User: The target is YtrA, an HTH-type transcriptional repressor from Bacillales: MIVSIDYESDTPLYTQLYDEIVRGIASGRLESGENLPSVRSLAGDLGINLHTVNKTYQLLKQEGFVHIHRQKGAVVQPAGSLPVTDAFRTRMERQLESLASEALCRSMREEEFLERCRSAYRSIRPQARDTHEGGRER

The starting design is an 85-residue minibinder: SIEERMKKNKERVEKLAPIVDYLINNIMLITEDPEEQEELLDPLSKMNKNIGQYFKSKDDEKKEILFEKIEENYKKLLAVLKRIQ

A model of the two together, with the target as the first chain:
Amino acid sequence: MIVSIDYESDTPLYTQLYDEIVRGIASGRLESGENLPSVRSLAGDLGINLHTVNKTYQLLKQEGFVHIHRQKGAVVQPAGSLPVTDAFRTRMERQLESLASEALCRSMREEEFLERCRSAYRSIRPQARDTHEGGRER
Amino acid sequence: SIEERMKKNKERVEKLAPIVDYLINNIMLITEDPEEQEELLDPLSKMNKNIGQYFKSKDDEKKEILFEKIEENYKKLLAVLKRIQ
């Protein structure tokens, strides 16, 4: 599994790893039913301690992105199966307000702010699928 | 003898290595409590590091120091496991 970690960032390593894995799931790079690496293997590959990886996997389980299987380890769940919770909406709104506030202070026009939001979403979203190919030969 | 002790120590470390690996990789199945997971990972992380250093080292004196650290943390691990049962 390829993830990008900035060891000099003020952002906690478990937060960075969590975000990278969620991005992989959202983009389809990590597929439903795929096994994440073992805690020990990932910690060794990234050069981070076991506590960081375990905390990341626990949070992923808590939010429903993975299920813990005795023999398979952490198994990726279907990306579209998670509800848009009130907790997520509140967190999203707070983060957007923070970004919008700084953008306004830096004189970014609304049009550019919205386009950057759209661009980020499109860059992560997997390529659209044709629903005719979803198992129908009509 | 020293040679018999070193042989027994090596066999002990070889036996502990897969146990440590299993526990690290299955810690969330042992307990769902995050505080208990952290308590288990403290000695497990140190054992994992020291076991790796033990197998890489060619210095018998360093290996004996590492073995003592491995055994100390194993005792801590067992104490945590007994407490969370």

Where do they meet?

Reply: Every complex described here is a computed model, and every outcome is a prediction drawn from it, with nothing measured. On the binder's first helix, D21, I24 and N25 lie against the target's S38, V39, R40 and L50, while binder M28 and L29 cover target Y57, Q58, I68 and R70. From the second helix, binder Q37, E38, L41 and D42 gather around target H51 and N54, and binder N48 reaches target R40.

User: What happens in the first trial, with N to D at position 26 and P to N at position 34?

Reply: Binder N26 only grazes target R70, and P34, on the binder's second helix, has no stable contact. The pair comes out far behind in the prediction, with no reliable placement on the target. Such sparse contacts do not explain the drop, and the starting design stays.

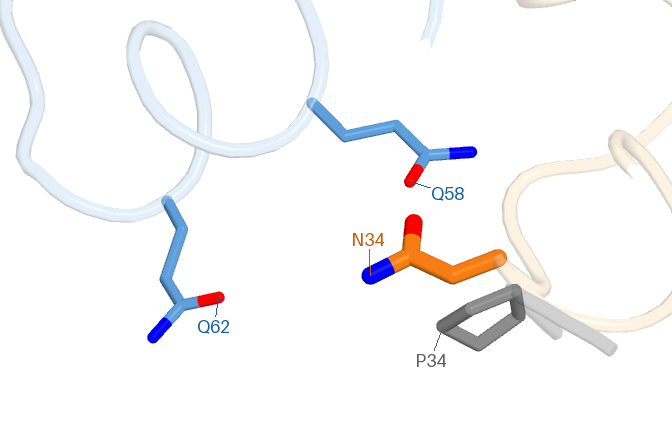
P to N at position 34 near target Q58 and Q62, with the old side chain gray, the new one orange and target residues blue. Dashes in these pictures mark polar contacts in a single prediction; the text counts only contacts that most of the models share.

User: What about I to R at position 27 and L to A at position 29?

Reply: On the binder's first helix, I27 brushes target N54 and L29 rests against target I68 and R70. These mutations are predicted to diminish binding sharply, and no dependable complex emerges. Alanine may leave a nonpolar patch uncovered, or the long, charged arginine may fit poorly.

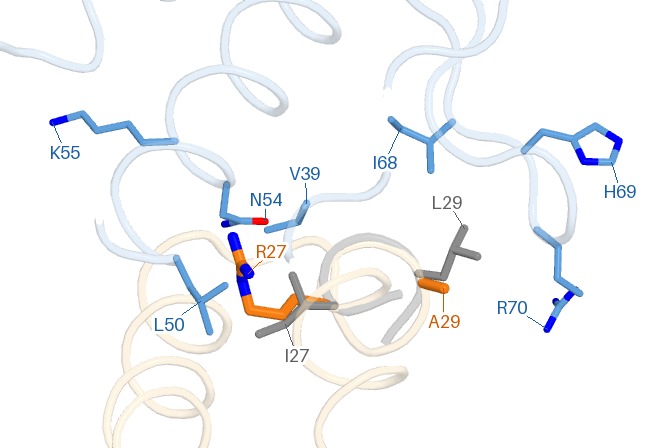
L to A at position 29 and I to R at position 27, overlaid on the earlier pose near target N54, I68 and R70.

User: And D to L at position 21, E to V at position 32, L to D at position 41 and D to I at position 42?

Reply: Binder D21 forms a salt bridge with target R40, and E32, in a binder loop, skims target Q58 and K61. Binder L41 sits against target H51 and N54, and binder D42 hydrogen-bonds to that histidine. The variant falls far behind in the prediction, its placement uncertain. Removing polar partners while putting a charge at a packing position probably mismatches the surface.

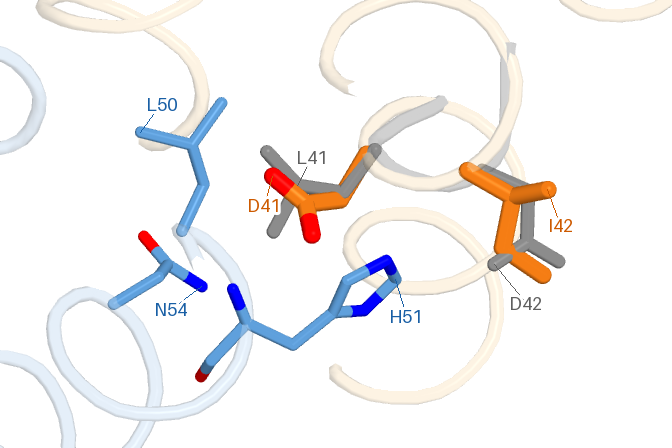
L to D at position 41 and D to I at position 42, overlaid on the earlier pose near target L50, H51 and N54.

User: How do M to Q at position 28 and E to Y at position 32 fare?

Reply: Binder M28 nestles among target Y57, Q58 and I68, while binder E32 is peripheral. The prediction puts this pair far behind, without a trustworthy docking. Polar glutamine may suit the tyrosine ring and isoleucine poorly, though the bulkier loop residue could also contribute.

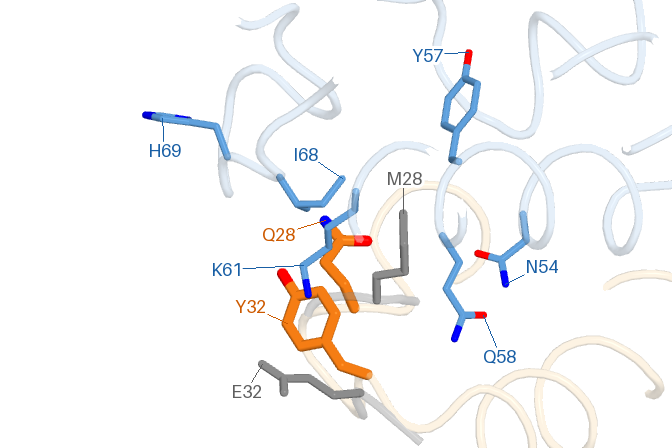
E to Y at position 32 and M to Q at position 28, overlaid on the earlier pose near target Y57, Q58, K61 and I68.

User: What about I to T at position 27 and M to L at position 28?

Reply: Binder I27 lies at the edge of target N54, and binder M28 meets target Y57, Q58 and I68. This pair is predicted to boost binding and becomes the best design so far. L28 keeps methionine's partners and adds target N54, while T27 remains marginal. Elsewhere, binder Y22 gains a hydrogen bond to target R70, and binder D21 loses its packing against target R40. Branched, less flexible leucine may fit this patch more snugly, although threonine's share cannot be separated.

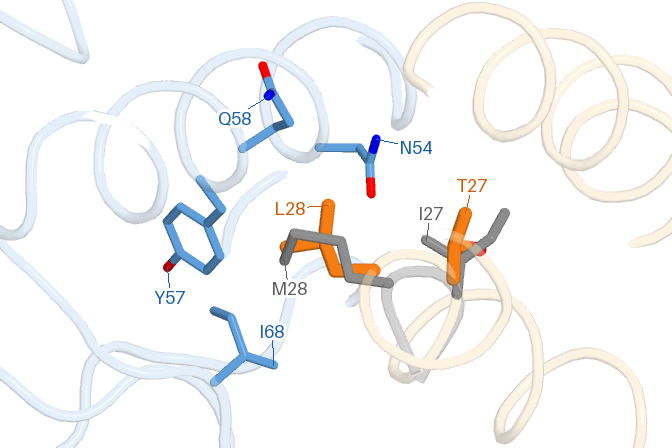
M to L at position 28 and I to T at position 27, with target N54, Y57, Q58 and I68.

User: And P to E at position 34 with E to D at position 38?

Reply: Binder P34 now grazes target Q58, and binder E38 both leans on and hydrogen-bonds to target H51. The variant comes out ahead in the prediction, so both mutations carry forward. E34 forms a salt bridge with target K55. The shorter D38 still touches the histidine without the hydrogen bond, and binder Y22 loses its bond to target R70. The new charge pair plausibly outweighs those losses.

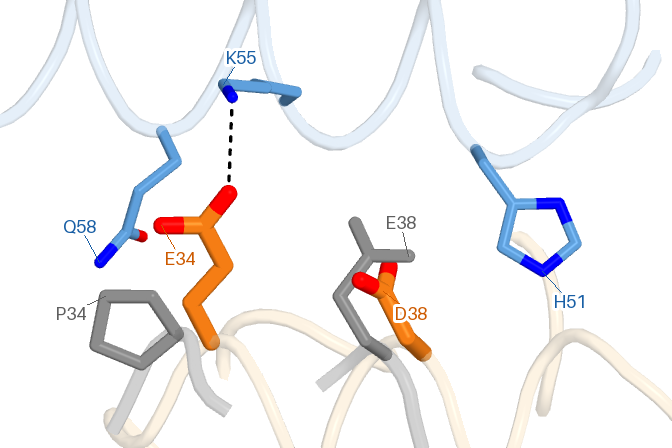
E to D at position 38 and P to E at position 34, with target H51, K55 and Q58.

User: What comes of N to D at position 48 and L to A at position 77?

Reply: Binder N48 lies against target R40 and hydrogen-bonds to it, whereas L77, on the binder's third helix, has no lasting contact. The pair is predicted to boost binding and is kept. D48 retains the packing and forms a salt bridge with the arginine, while A77 stays off the interface. Charge pairing may help, but an indirect effect of the alanine is also possible.

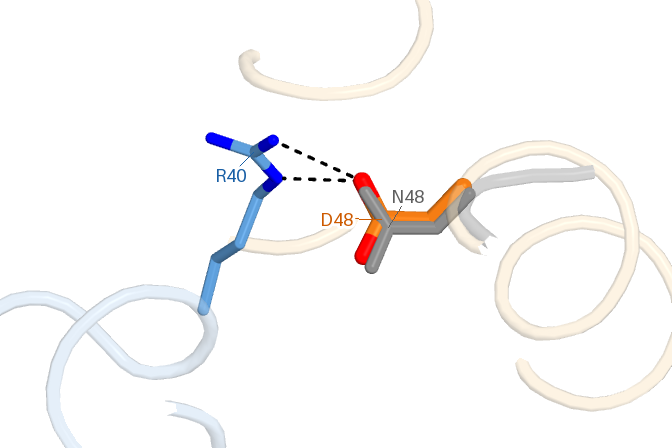
N to D at position 48, beside target R40.

User: How about E to D at position 32 and F to A at position 67?

Reply: In the best design so far, binder E32 bonds through its backbone to target Q58 and pairs with target K61. Binder F67, on the third helix, has no regular partner on the target. The prediction comes out about level, and neither mutation is kept. D32 preserves both interactions, suggesting that either acid can reach.

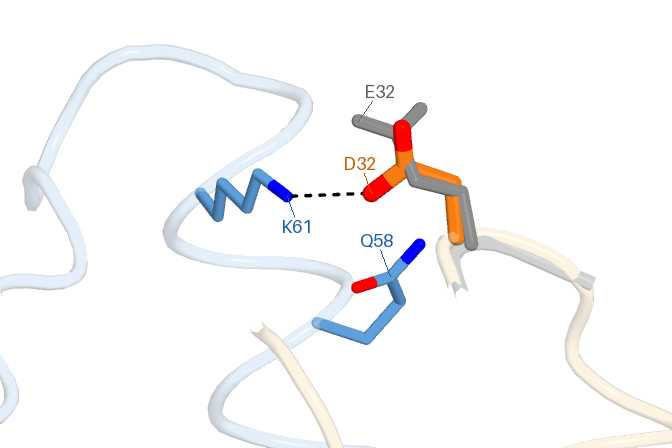
E to D at position 32, with target Q58 and K61.

User: And N to A at position 25 with L to N at position 29?

Reply: Binder N25 touches target S38 and hydrogen-bonds to the backbone of target V39 and R40, while binder L29 covers target I68 and R70. The mutations are predicted to diminish binding greatly, leaving no credible arrangement. Alanine's side chain cannot make those bonds, and asparagine offers less nonpolar surface than leucine, so either could be responsible.

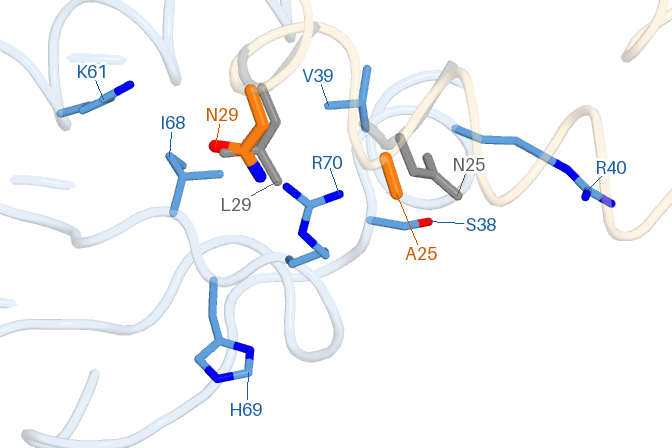
L to N at position 29 and N to A at position 25, with target S38, V39, R40, I68 and R70.

User: What about E to D at position 32 with N to D at position 50?

Reply: Binder E32 engages target Q58 and K61, and binder N50, on the second helix, has no consistent contact. The variant lands neither ahead nor behind in the prediction and is set aside. D32 keeps the salt bridge but lacks the backbone bond this time, hinting that this bond matters little. D50 finds no partner.

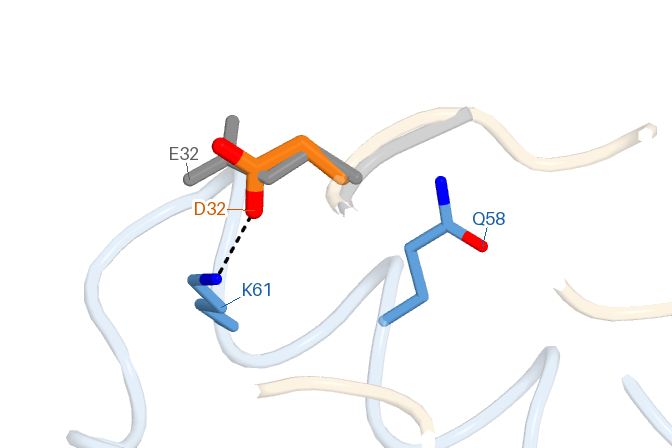
E to D at position 32, next to target Q58 and K61.

User: How do L to V at position 29 and L to E at position 41 do?

Reply: Binder L29 contacts target I68 and R70, and binder L41 contacts target H51 and N54. This trial comes out far behind in the prediction, with no convincing fit. Valine may be too short, and an acid at position 41 again accompanies a large drop, possibly because burying a charge is costly.

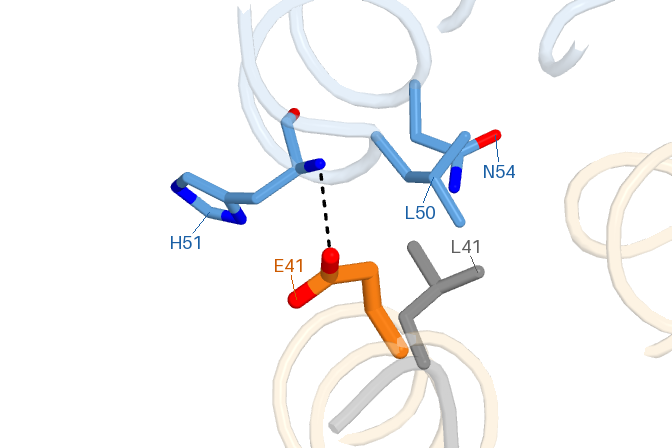
L to E at position 41, with target L50, H51 and N54.

User: And V to A at position 20, K to V at position 46, D to N at position 48 and F to A at position 67?

Reply: Of these binder residues, spread over all three helices, only D48 steadily meets the target, through packing and a salt bridge at R40. The set comes out ahead in the prediction and becomes the best design so far. N48 keeps only the packing, so that bridge appears dispensable. Binder L41 gains contact with target L50, and binder D42 adds a bond from its backbone to target H51. The helices may settle differently, but no single mutation can take the credit.

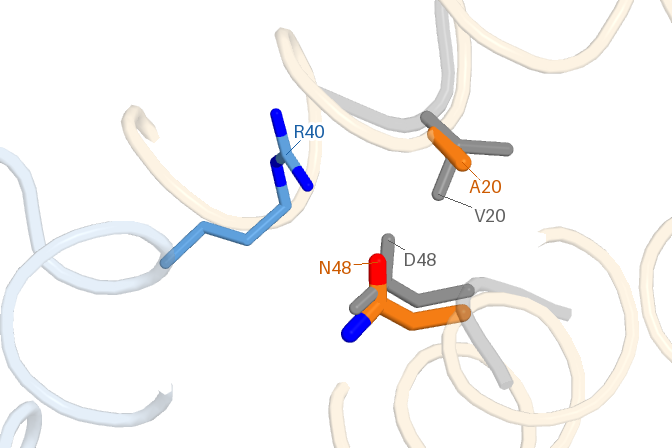
D to N at position 48 and V to A at position 20, with target R40.

User: What happens with N to E at position 25 and Q to L at position 37?

Reply: Binder N25 bonds to the target backbone at V39 and R40, and binder Q37 bonds to target N54 and Q58. The pair is predicted to diminish binding severely, and the complex is left unresolved. Glutamate is longer than asparagine and lacks its hydrogen-bond donor, while leucine has no polar side-chain group, so both sets of bonds probably suffer.

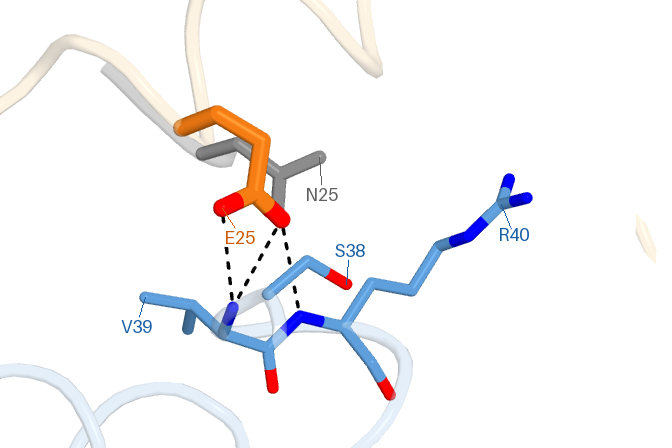
N to E at position 25, with target S38, V39 and R40.

User: What about T to I at position 27, L to V at position 29, D to E at position 38 and D to T at position 42?

Reply: Binder T27 skims target N54, and binder L29 covers target I68 and R70. Binder D38 rests on target H51, to which binder D42 hydrogen-bonds. The prediction places this set far behind. V29 loses target I68 and T42 hardly reaches the histidine, although E38 regains its bond there and I27 stays marginal. Binder E32 also loses its backbone bond to target Q58, and binder E34 its bridge to target K55. The losses at positions 29 and 42 are plausible causes among several.

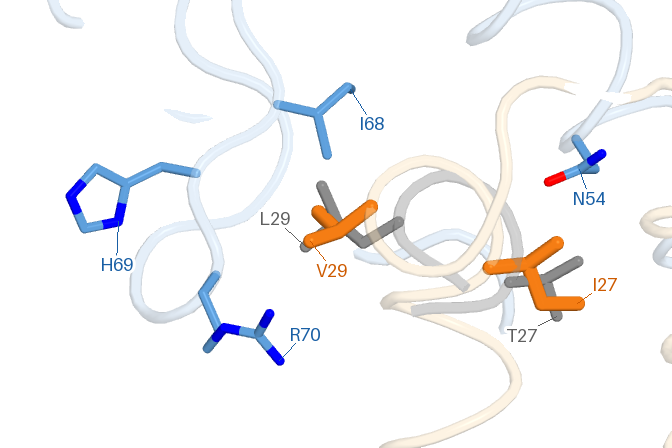
L to V at position 29 and T to I at position 27, with target N54, I68, H69 and R70.

User: And D to P at position 21 with I to V at position 24?

Reply: Binder D21 lies along target R40 in a salt bridge, and binder I24 fits against target V39, R40 and L50. These mutations are predicted to diminish binding substantially. Both new residues keep the same neighbors, but the bridge disappears and binder N25 slips off target S38. The missing charge, proline's strain on the helix or valine's smaller size could each contribute.

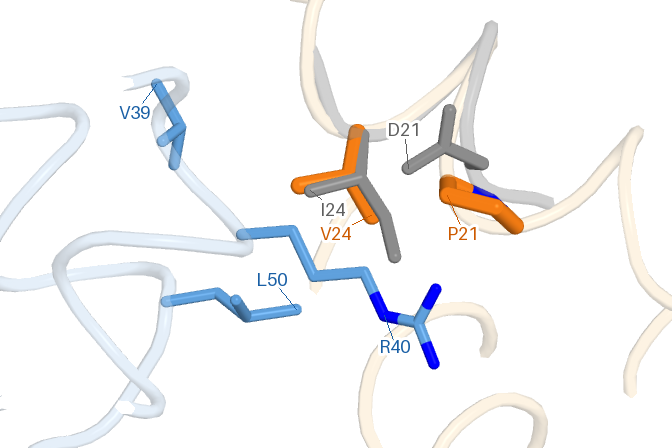
I to V at position 24 and D to P at position 21, with target V39, R40 and L50.

User: How about I to M at position 24 and L to W at position 41?

Reply: Binder I24 meets target V39, R40 and L50, and binder L41 meets target L50, H51 and N54. The variant ends up far behind in the prediction and cannot be placed reliably. Both replacements are hydrophobic, so shape probably matters too, with tryptophan perhaps crowding the site.

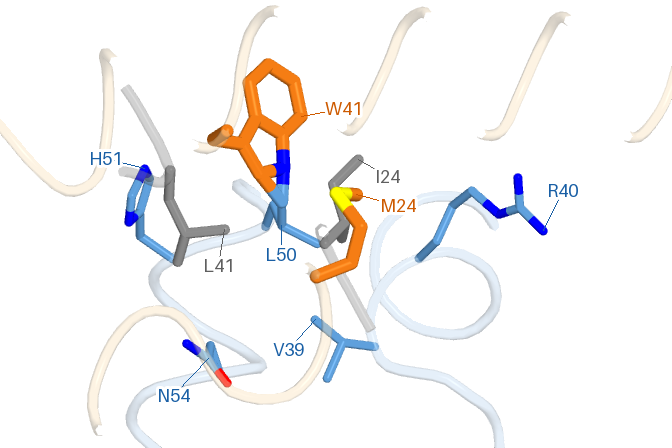
L to W at position 41 and I to M at position 24, with target V39, R40, L50, H51 and N54.

User: What comes of N to Y at position 26 and L to I at position 44?

Reply: Binder N26 lightly touches target R70, as binder L44 does target L50. The pair is predicted to diminish binding by a wide margin. Y26 now lies against the arginine, but I44 has no stable contact, and binder D21, N25 and L41 lose packing with target R40, S38 and L50, respectively. Changes at the rim may shift the central contacts out of place.

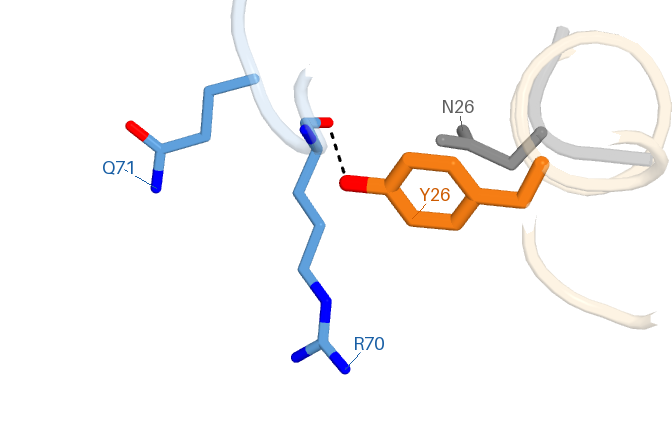
N to Y at position 26, with target R70 and Q71.

User: And I to F at position 2 with K to L at position 62?

Reply: Neither I2, on the binder's first helix, nor K62, on its third, steadily contacts the target. Predicted binding is essentially unchanged, and the mutations are not kept. The replacements also stay off the interface, which likely explains the tie.

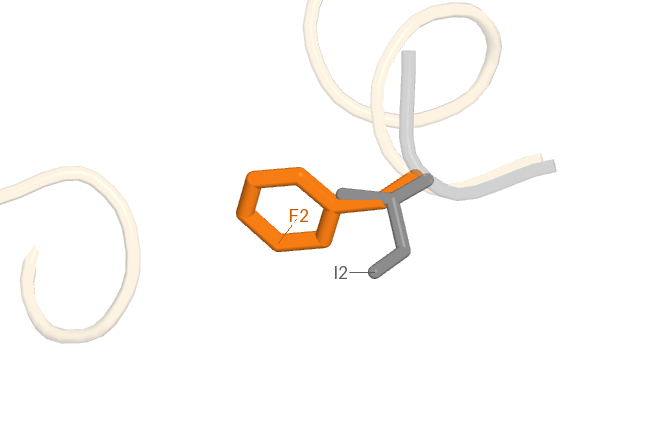
I to F at position 2, with no target residue close enough to draw.

User: Which design is best overall?

Reply: The one from the twelfth trial, which comes out far ahead of the start in the prediction: SIEERMKKNKERVEKLAPIADYLINNTLLITEDEEEQDELLDPLSVMNKNIGQYFKSKDDEKKEILAEKIEENYKKALAVLKRIQ

It carries V to A at position 20, I to T at position 27, M to L at position 28, P to E at position 34, E to D at position 38, K to V at position 46, F to A at position 67 and L to A at position 77. Position 48 is back to asparagine, and the interface is modeled with confidence.

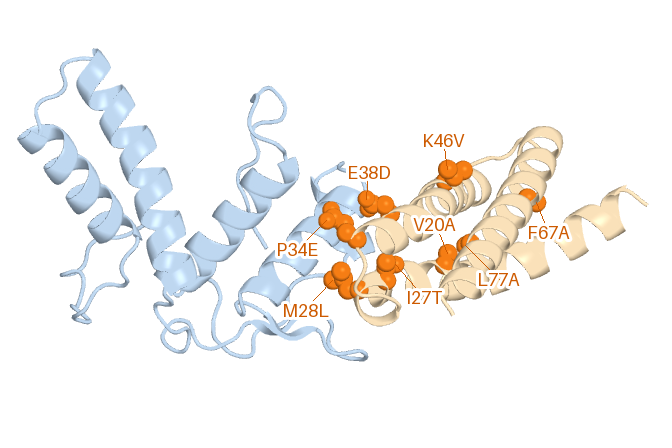
The whole final complex, with the target pale blue, the binder pale orange and side chains that differ from the start as orange spheres.

User: What does this target want from a binder?

Reply: Since the mutations come in groups, individual preferences are inferences. The predictions favor medium-sized nonpolar side chains at four binder positions: I24 against target V39, R40 and L50; L28 against target N54, Y57, Q58 and I68; L29 against target I68 and R70; and L41 against target L50, H51 and N54.

Around these, they favor amides at binder positions 25 and 37, the first bonding to the target backbone at V39 and R40, the second to target N54 and Q58. Acids at binder positions 21, 32 and 34 complement target R40, K61 and K55, and aspartates at 38 and 42 meet target H51. Either acid appears to serve at position 32, and asparagine or aspartate at 48.

The predictions disfavor designs that shrink the four nonpolar residues, make them polar or much bulkier, or strip away the surrounding hydrogen bonds. Light contact is no guarantee of freedom either, as both variants that alter binder position 26 come out far behind.